Nanobody design against a HIT domain-containing protein

The target is a eukaryotic HIT domain-containing protein: MENLSLCRRFDKILSKEINATIVYEDDKALAFRDIEPQAPVHVILIPKQRDGLTRLANAEKRHRDILGHLLYVAKKIGEQEKLQEGYRVVINDGPKGCQSTYHLHLHIMGGRQMKWPPG

The starting nanobody, numbered sequentially along its chain: QVQLVESGGGLVQPGGSLRLSCAASGSISIILWMGWYRQAPGEQRESVASMNKDGTAYYADSVKGRFTISRDNAKNTVALQMNSLKPEDTAVYYCHAVVREGLVADRYWGQGTQVTVSS

Predicted starting complex, target first:
């Protein structure tokens, strides 16, 4: 199980207890700007309900609809942020994937040339 | 609140040079990214060059070797030295900044400055 007590920043953003620059919200997902952006556009996209999705590796067949929705929202954010020349969507999984917050989140990064190879 | 003020646009012949400048003012904690985008008539806005607070620069392939971005962190300014200009560089150039204000980060745009490369 994730260190749920350490996920409190995302929980506080979801509850509006702390401020974040919200760039997208619907009934299932919330996206906000990273406060330490690694690109001129760096948006964090999360499902509003954790539903056991502390990391991608915990996804089950029943999560396909929310995972598909999150990828579709990532595409919408790319359009809103004017990233027509391209962007990168990243999910960090586990310690070797550099995951530090165990609530599933997607990084949408763009507004500059992304490095090759990734990582 | 942050304001970005651009200067240095104008009309230049092919092969010529221009230097764009942009100054940020207002309530600034730290500027995480500064850079330049451009939009030609009928085209989508594209990134030209950007630089993070540590001085790492990123360029579009179409301008590499011709354009140089620089930042003065003490004055909160960014400049774009544009050499060997081509008609294809004709566009409105926008200054862009990502600024941390307290515990949030936001994106800011200038009003744009016209660059026209023609005989």

Every structure and binding effect described here is predicted by computation, not measured.

1. Q: What happens with tyrosine in place of Leu103 and arginine in place of Val104, both in the binder's CDR3? A: The modelled interface improves greatly, and this becomes the running best. Leu103 only grazed the target, whereas Tyr103 rests against its Leu4 and Ile18. Arg104 keeps valine's packing on target Asn19 and Ala20, reaches Thr21 and hydrogen-bonds to the Ala20 backbone. Binder Arg100 gains packing on Ile35 but loses its salt bridge to Glu36. Longer side chains probably cover this loop better, though neither substitution can be credited alone.

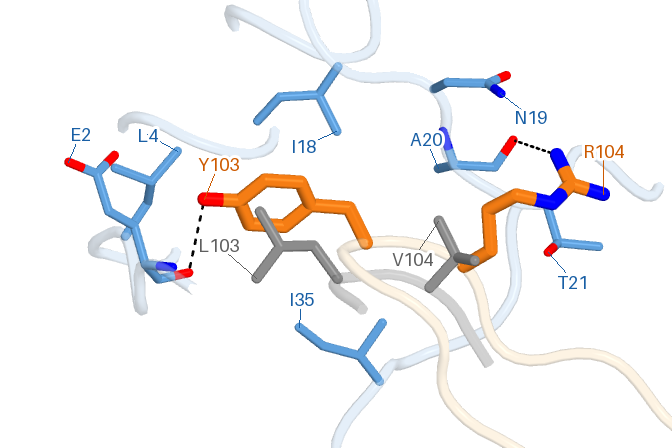
Tyr103 and Arg104 near target Leu4, Ile18 and Ala20, with old side chains gray, new ones orange and target residues blue. In every panel, a dashed line is a polar contact in that particular model; the discussion ignores those that don't recur across predictions.

2. Q: How does leucine in place of Ala105, in CDR3, fare? A: Predicted affinity decreases sharply, and no reliable pose emerges. The backbone of Ala105 hydrogen-bonds to target Thr21, so a bulkier side chain may push the loop out of reach.

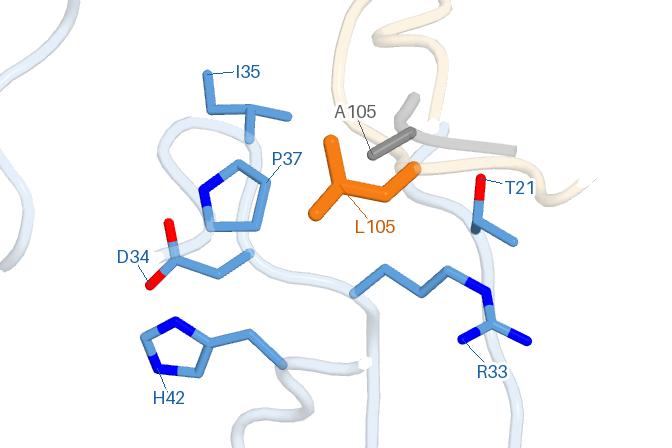
Leu105 overlaid on the earlier pose, near target Thr21 and Ile35.

3. Q: What about phenylalanine in place of both Val98 and Tyr103 in CDR3? A: This is a far poorer predicted binder, with no dependable placement. Val98 packed against target Pro40, and Tyr103 against Leu4 and Ile18. Crowding at 98 or the missing hydroxyl at 103 could be responsible.

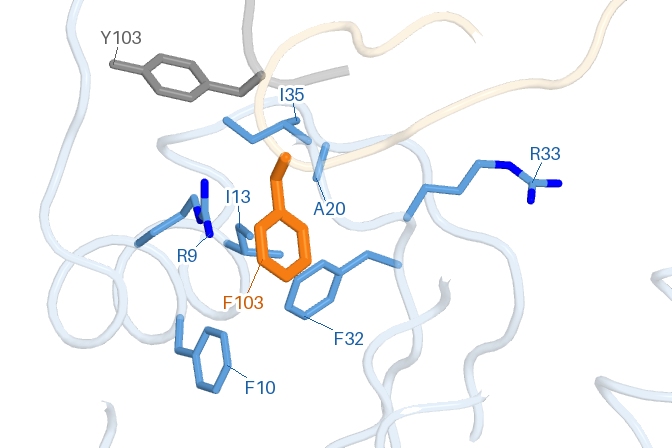
Phe103 overlaid on the earlier pose, near target Arg9, Phe10 and Ile35.

4. Q: In CDR2, what follows from asparagine in place of Ser50 and valine in place of Tyr58? A: The modelled interface deteriorates severely, leaving the pose uncertain. Ser50 only brushed target Pro40 and Gly111, while Tyr58 lay against Arg112. Losing that ring is a plausible cause, but asparagine may contribute.

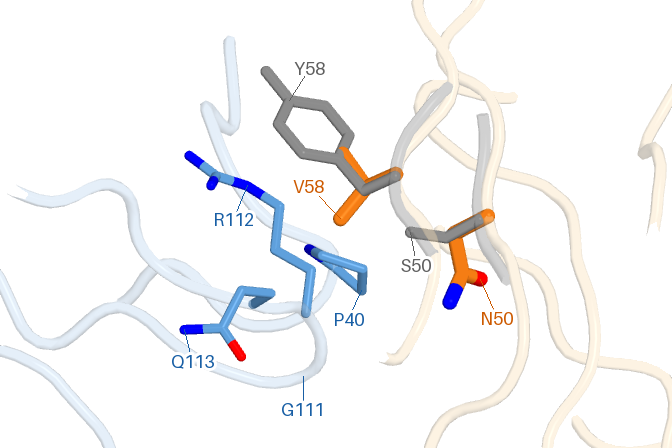
Asn50 and Val58 overlaid on the earlier pose, near target Pro40, Gly111 and Arg112.

5. Q: What does alanine in place of Tyr58 do in CDR2? A: It is predicted to destabilize the complex greatly, and no convincing pose is found. This isolates position 58. An aromatic face suits the flat, charged end of target Arg112, and a methyl group presumably cannot replace it.

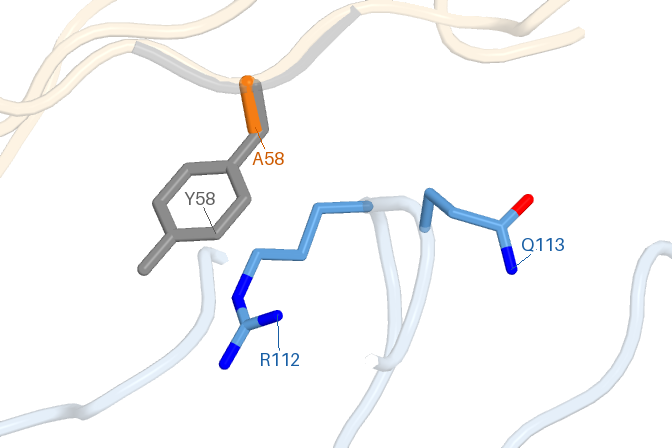
Ala58 overlaid on the earlier pose, near target Arg112 and Gln113.

6. Q: And aspartate in place of Arg104, in CDR3? A: Predicted affinity decreases steeply, and the binder's position becomes unclear. Aspartate is short and negative, so it probably can neither span target Asn19 to Thr21 nor donate arginine's hydrogen bond to the Ala20 backbone.

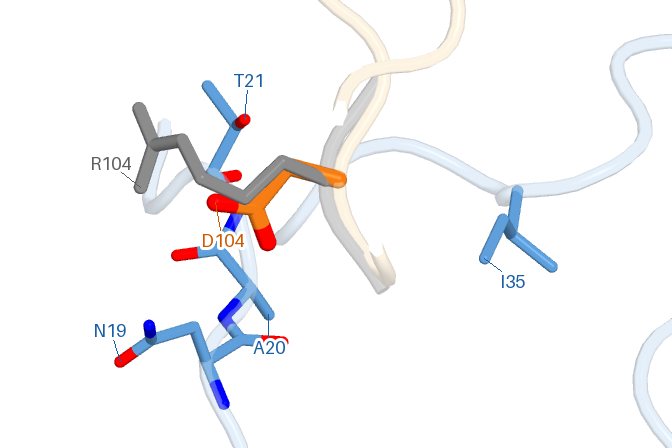
Asp104 near target Asn19, Ala20 and Thr21.

7. Q: What is the effect of valine in place of Tyr103, in CDR3? A: The result is a much poorer predicted binder. Valine still meets target Ile18 but misses Leu4. Binder Arg100 also loses its packing on Ile35, and Arg104 its packing on Asn19, suggesting that the large ring helps seat the surrounding loop.

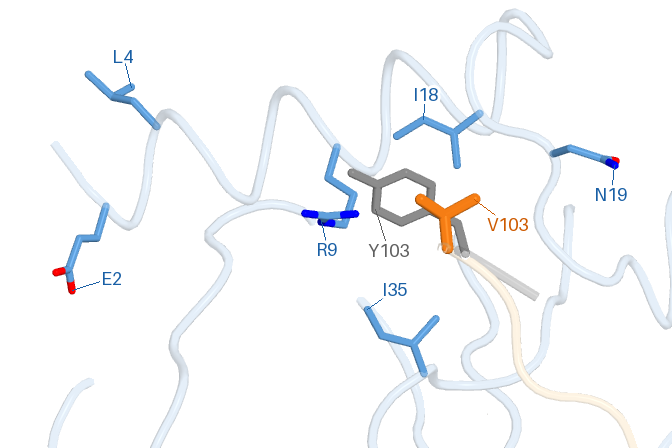
Val103 near target Leu4, Ile18 and Asn19.

8. Q: How does glutamine in place of Arg107, late in CDR3, fare? A: Predicted affinity increases, and this becomes the running best. Arg107 packed on target Arg33 and Val41 and formed a salt bridge with helical Glu81, but its positive charge sat close to that of Arg33. Neutral glutamine still packs on Arg33 and hydrogen-bonds to Glu81. Relief of repulsion apparently outweighs losing the salt bridge and the Val41 contact.

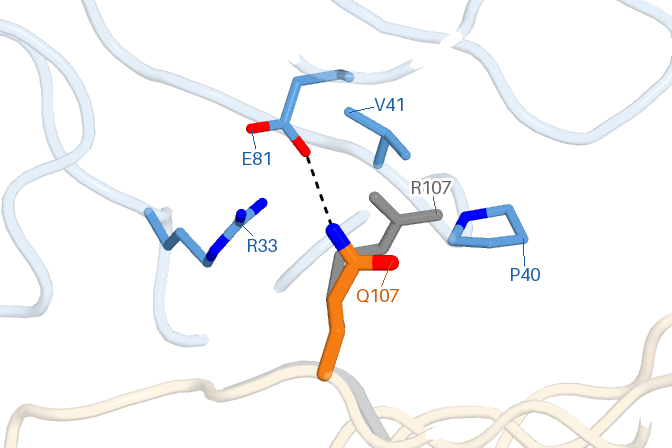
Gln107 near target Arg33, Val41 and Glu81.

9. Q: What comes of methionine in place of Trp33 in CDR1, with serine in place of Ala105 in CDR3? A: The pair is predicted to destabilize the complex severely, with no trustworthy pose. Trp33 covered the target loop from Pro37 to Pro40, plus Arg112, and hydrogen-bonded to the Pro37 backbone. Ala105 bonded to Thr21 and packed on Ile35. Methionine lacks tryptophan's broad ring and donor, while serine adds polarity beside Ile35; either could matter.

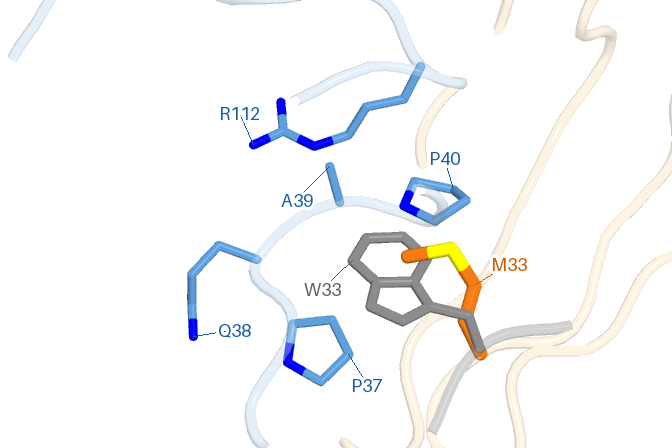
Met33 overlaid on the earlier pose, near target Pro37, Pro40 and Arg112.

10. Q: What about methionine in place of Arg104, in CDR3? A: The modelled interface deteriorates. Methionine preserves packing on target Asn19 and Ala20 but gives up the Thr21 packing and the hydrogen bond to Ala20, and binder Ala105 loses Ile35. A long, flexible chain seems to do only part of arginine's job.

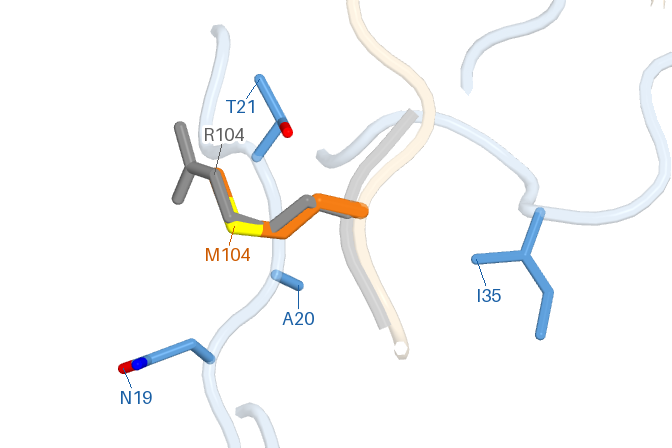
Met104 near target Asn19, Ala20 and Thr21.

11. Q: What happens with glutamate in place of Tyr58 in CDR2 and proline in place of Asp106 in CDR3? A: Predicted affinity decreases drastically, and the pose is unresolved. Glutamate could in principle pair with target Arg112, but it removes the ring that packed there. Proline restricts the backbone and cannot donate or accept a side-chain hydrogen bond, where Asp106 bonded to Thr21. Their effects cannot be separated.

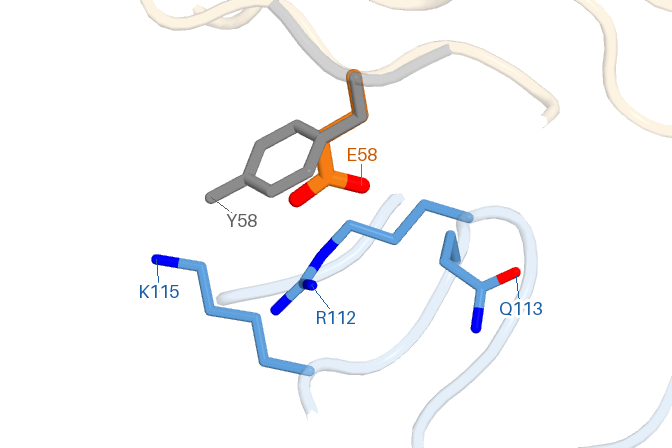
Glu58 overlaid on the earlier pose, near target Arg112 and Lys115.

12. Q: What does arginine in place of Ser50 do in CDR2? A: It gives a far poorer predicted binder. Serine made only glancing contact, whereas arginine packs on target Pro40 and hydrogen-bonds to the Gly111 backbone. Binder Ala105 loses Ile35, but the contacts do not explain so large a drop. Crowding is one possibility.

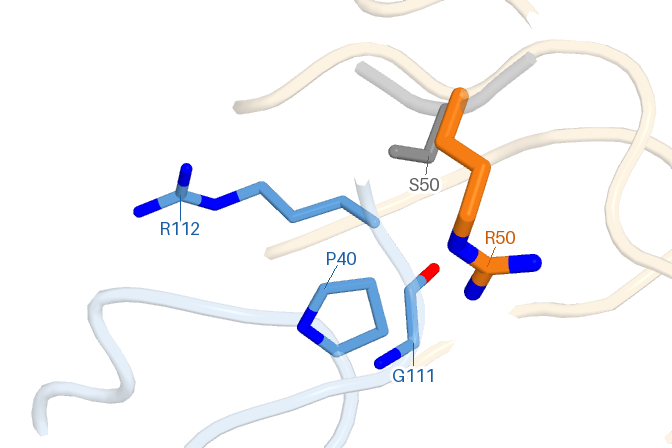
Arg50 near target Pro40, Gly111 and Arg112.

13. Q: How about tryptophan in place of Tyr58 in CDR2, with isoleucine in place of Gln107 in CDR3? A: Predicted affinity is essentially unchanged, so the running best stays. Tryptophan packs on target Arg112 as tyrosine did. Isoleucine keeps the Arg33 contact without the hydrogen bond to Glu81, and binder His96 gains packing on Pro40. Both substitutions may be tolerated, or a gain may offset a loss.

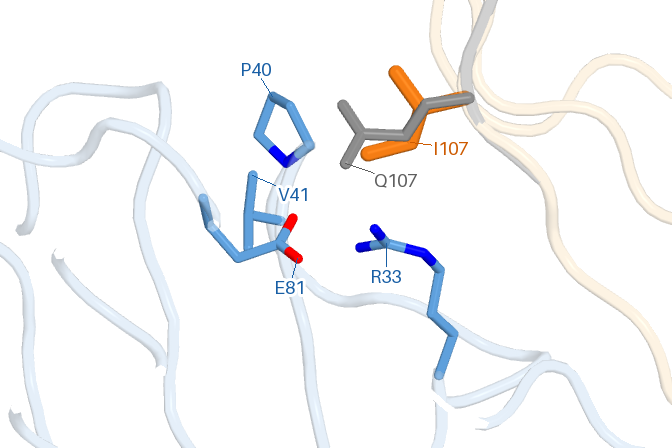
Ile107 near target Arg33, Val41 and Glu81.

14. Q: What follows from leucine in place of Arg104, in CDR3? A: The modelled interface deteriorates greatly. Leucine packs on target Asn19 and Ala20 but lacks the Thr21 contact and the bond to Ala20. Binder Tyr103 also loses Ile18. Arg100 regains its salt bridge to Glu36 and Asp106 packs on Thr21, apparently without compensating. Hydrophobic packing alone again seems insufficient.

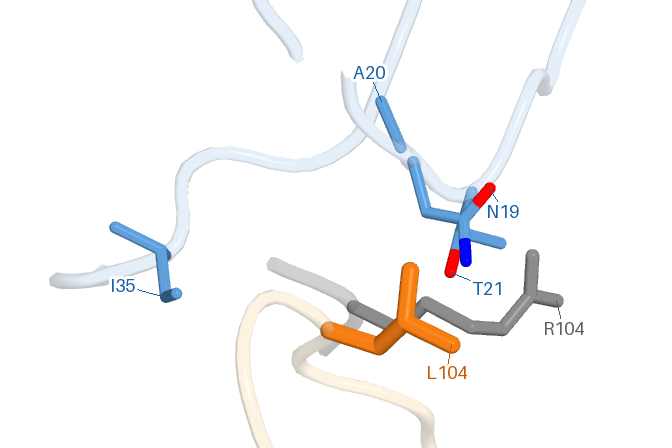
Leu104 near target Asn19, Ala20 and Thr21.

15. Q: And threonine in place of Ser50 in CDR2, with tryptophan in place of Val98 in CDR3? A: Together they are predicted to destabilize the complex greatly, and no credible pose results. Both enlarge side chains beside target Pro40, which Val98 packed against and Ser50 skimmed. Space there may be tight, though neither substitution is isolated.

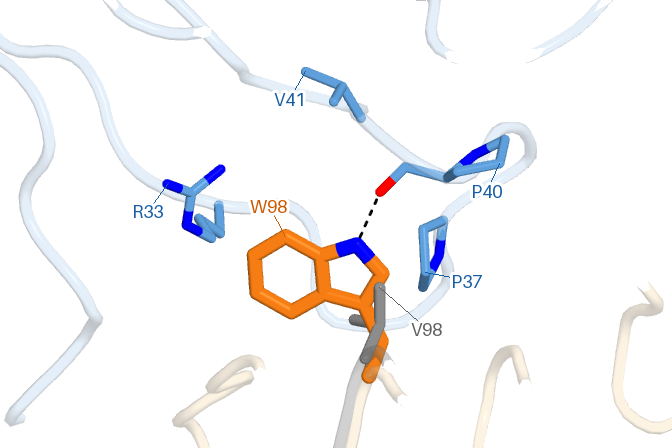
Trp98 near target Arg33, Pro37 and Pro40.

16. Q: What happens with tyrosine in place of Trp33 in CDR1 and lysine in place of Arg104 in CDR3? A: This is a much poorer predicted binder, with an uncertain pose. Although ring and charge are retained, tyrosine may not reproduce tryptophan's fit and bond to target Pro37, and lysine may miss arginine's bond to Ala20. Either could account for the loss.

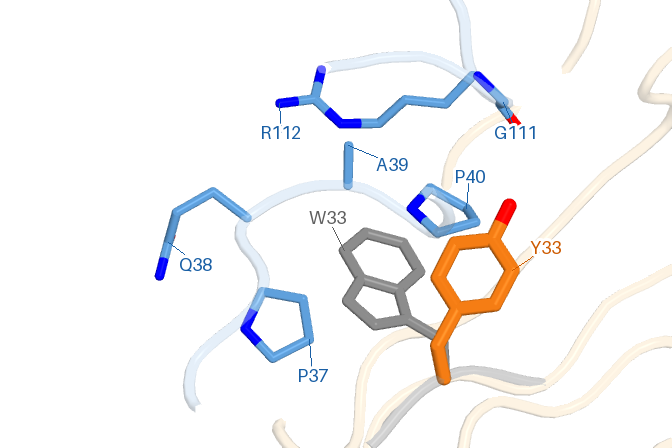
Tyr33 overlaid on the earlier pose, near target Pro37, Pro40 and Arg112.

The best design overall comes from trial 8 and carries Tyr103, Arg104 and Gln107. It is a far better predicted binder than the start, with a confidently modelled interface.

Its sequence is: QVQLVESGGGLVQPGGSLRLSCAASGSISIILWMGWYRQAPGEQRESVASMNKDGTAYYADSVKGRFTISRDNAKNTVALQMNSLKPEDTAVYYCHAVVREGYRADQYWGQGTQVTVSS

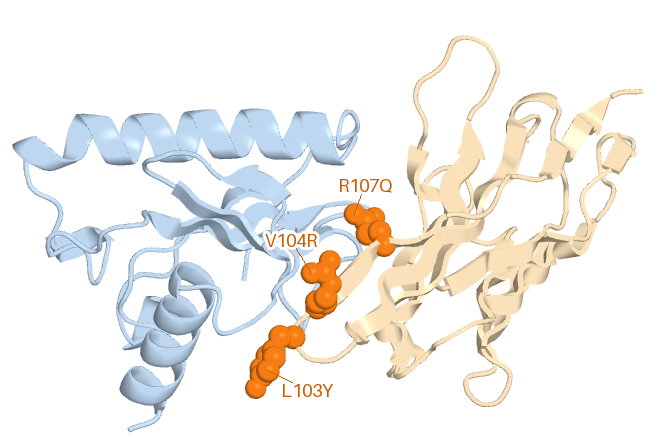
The whole final complex, with the target pale blue, the binder pale orange and side chains that differ from the start as orange spheres.

For this target, the predictions favor a CDR3 fitted along the loop from Ile18 to Thr21. That means a large ring, tyrosine, at binder position 103, and arginine at 104 for its reach and its bond to the target backbone. Small Ala105 and polar Asp106 secure target Thr21. At 107, neutral glutamine suits the site between target Arg33 and Glu81 better than arginine.

Elsewhere, the favored designs keep an aromatic ring at binder position 58 against target Arg112. They also keep Trp33 over Pro37 to Pro40 and compact Val98 beside Pro40, although these binder residues are changed only in paired substitutions. Framework Tyr37 and Ser47 add hydrogen bonds to target Gly111 and Glu85, but are never varied. The predictions disfavor shrinking 58 or 103, placing acidic or purely hydrophobic side chains at 104, and adding bulk at 50 or 105.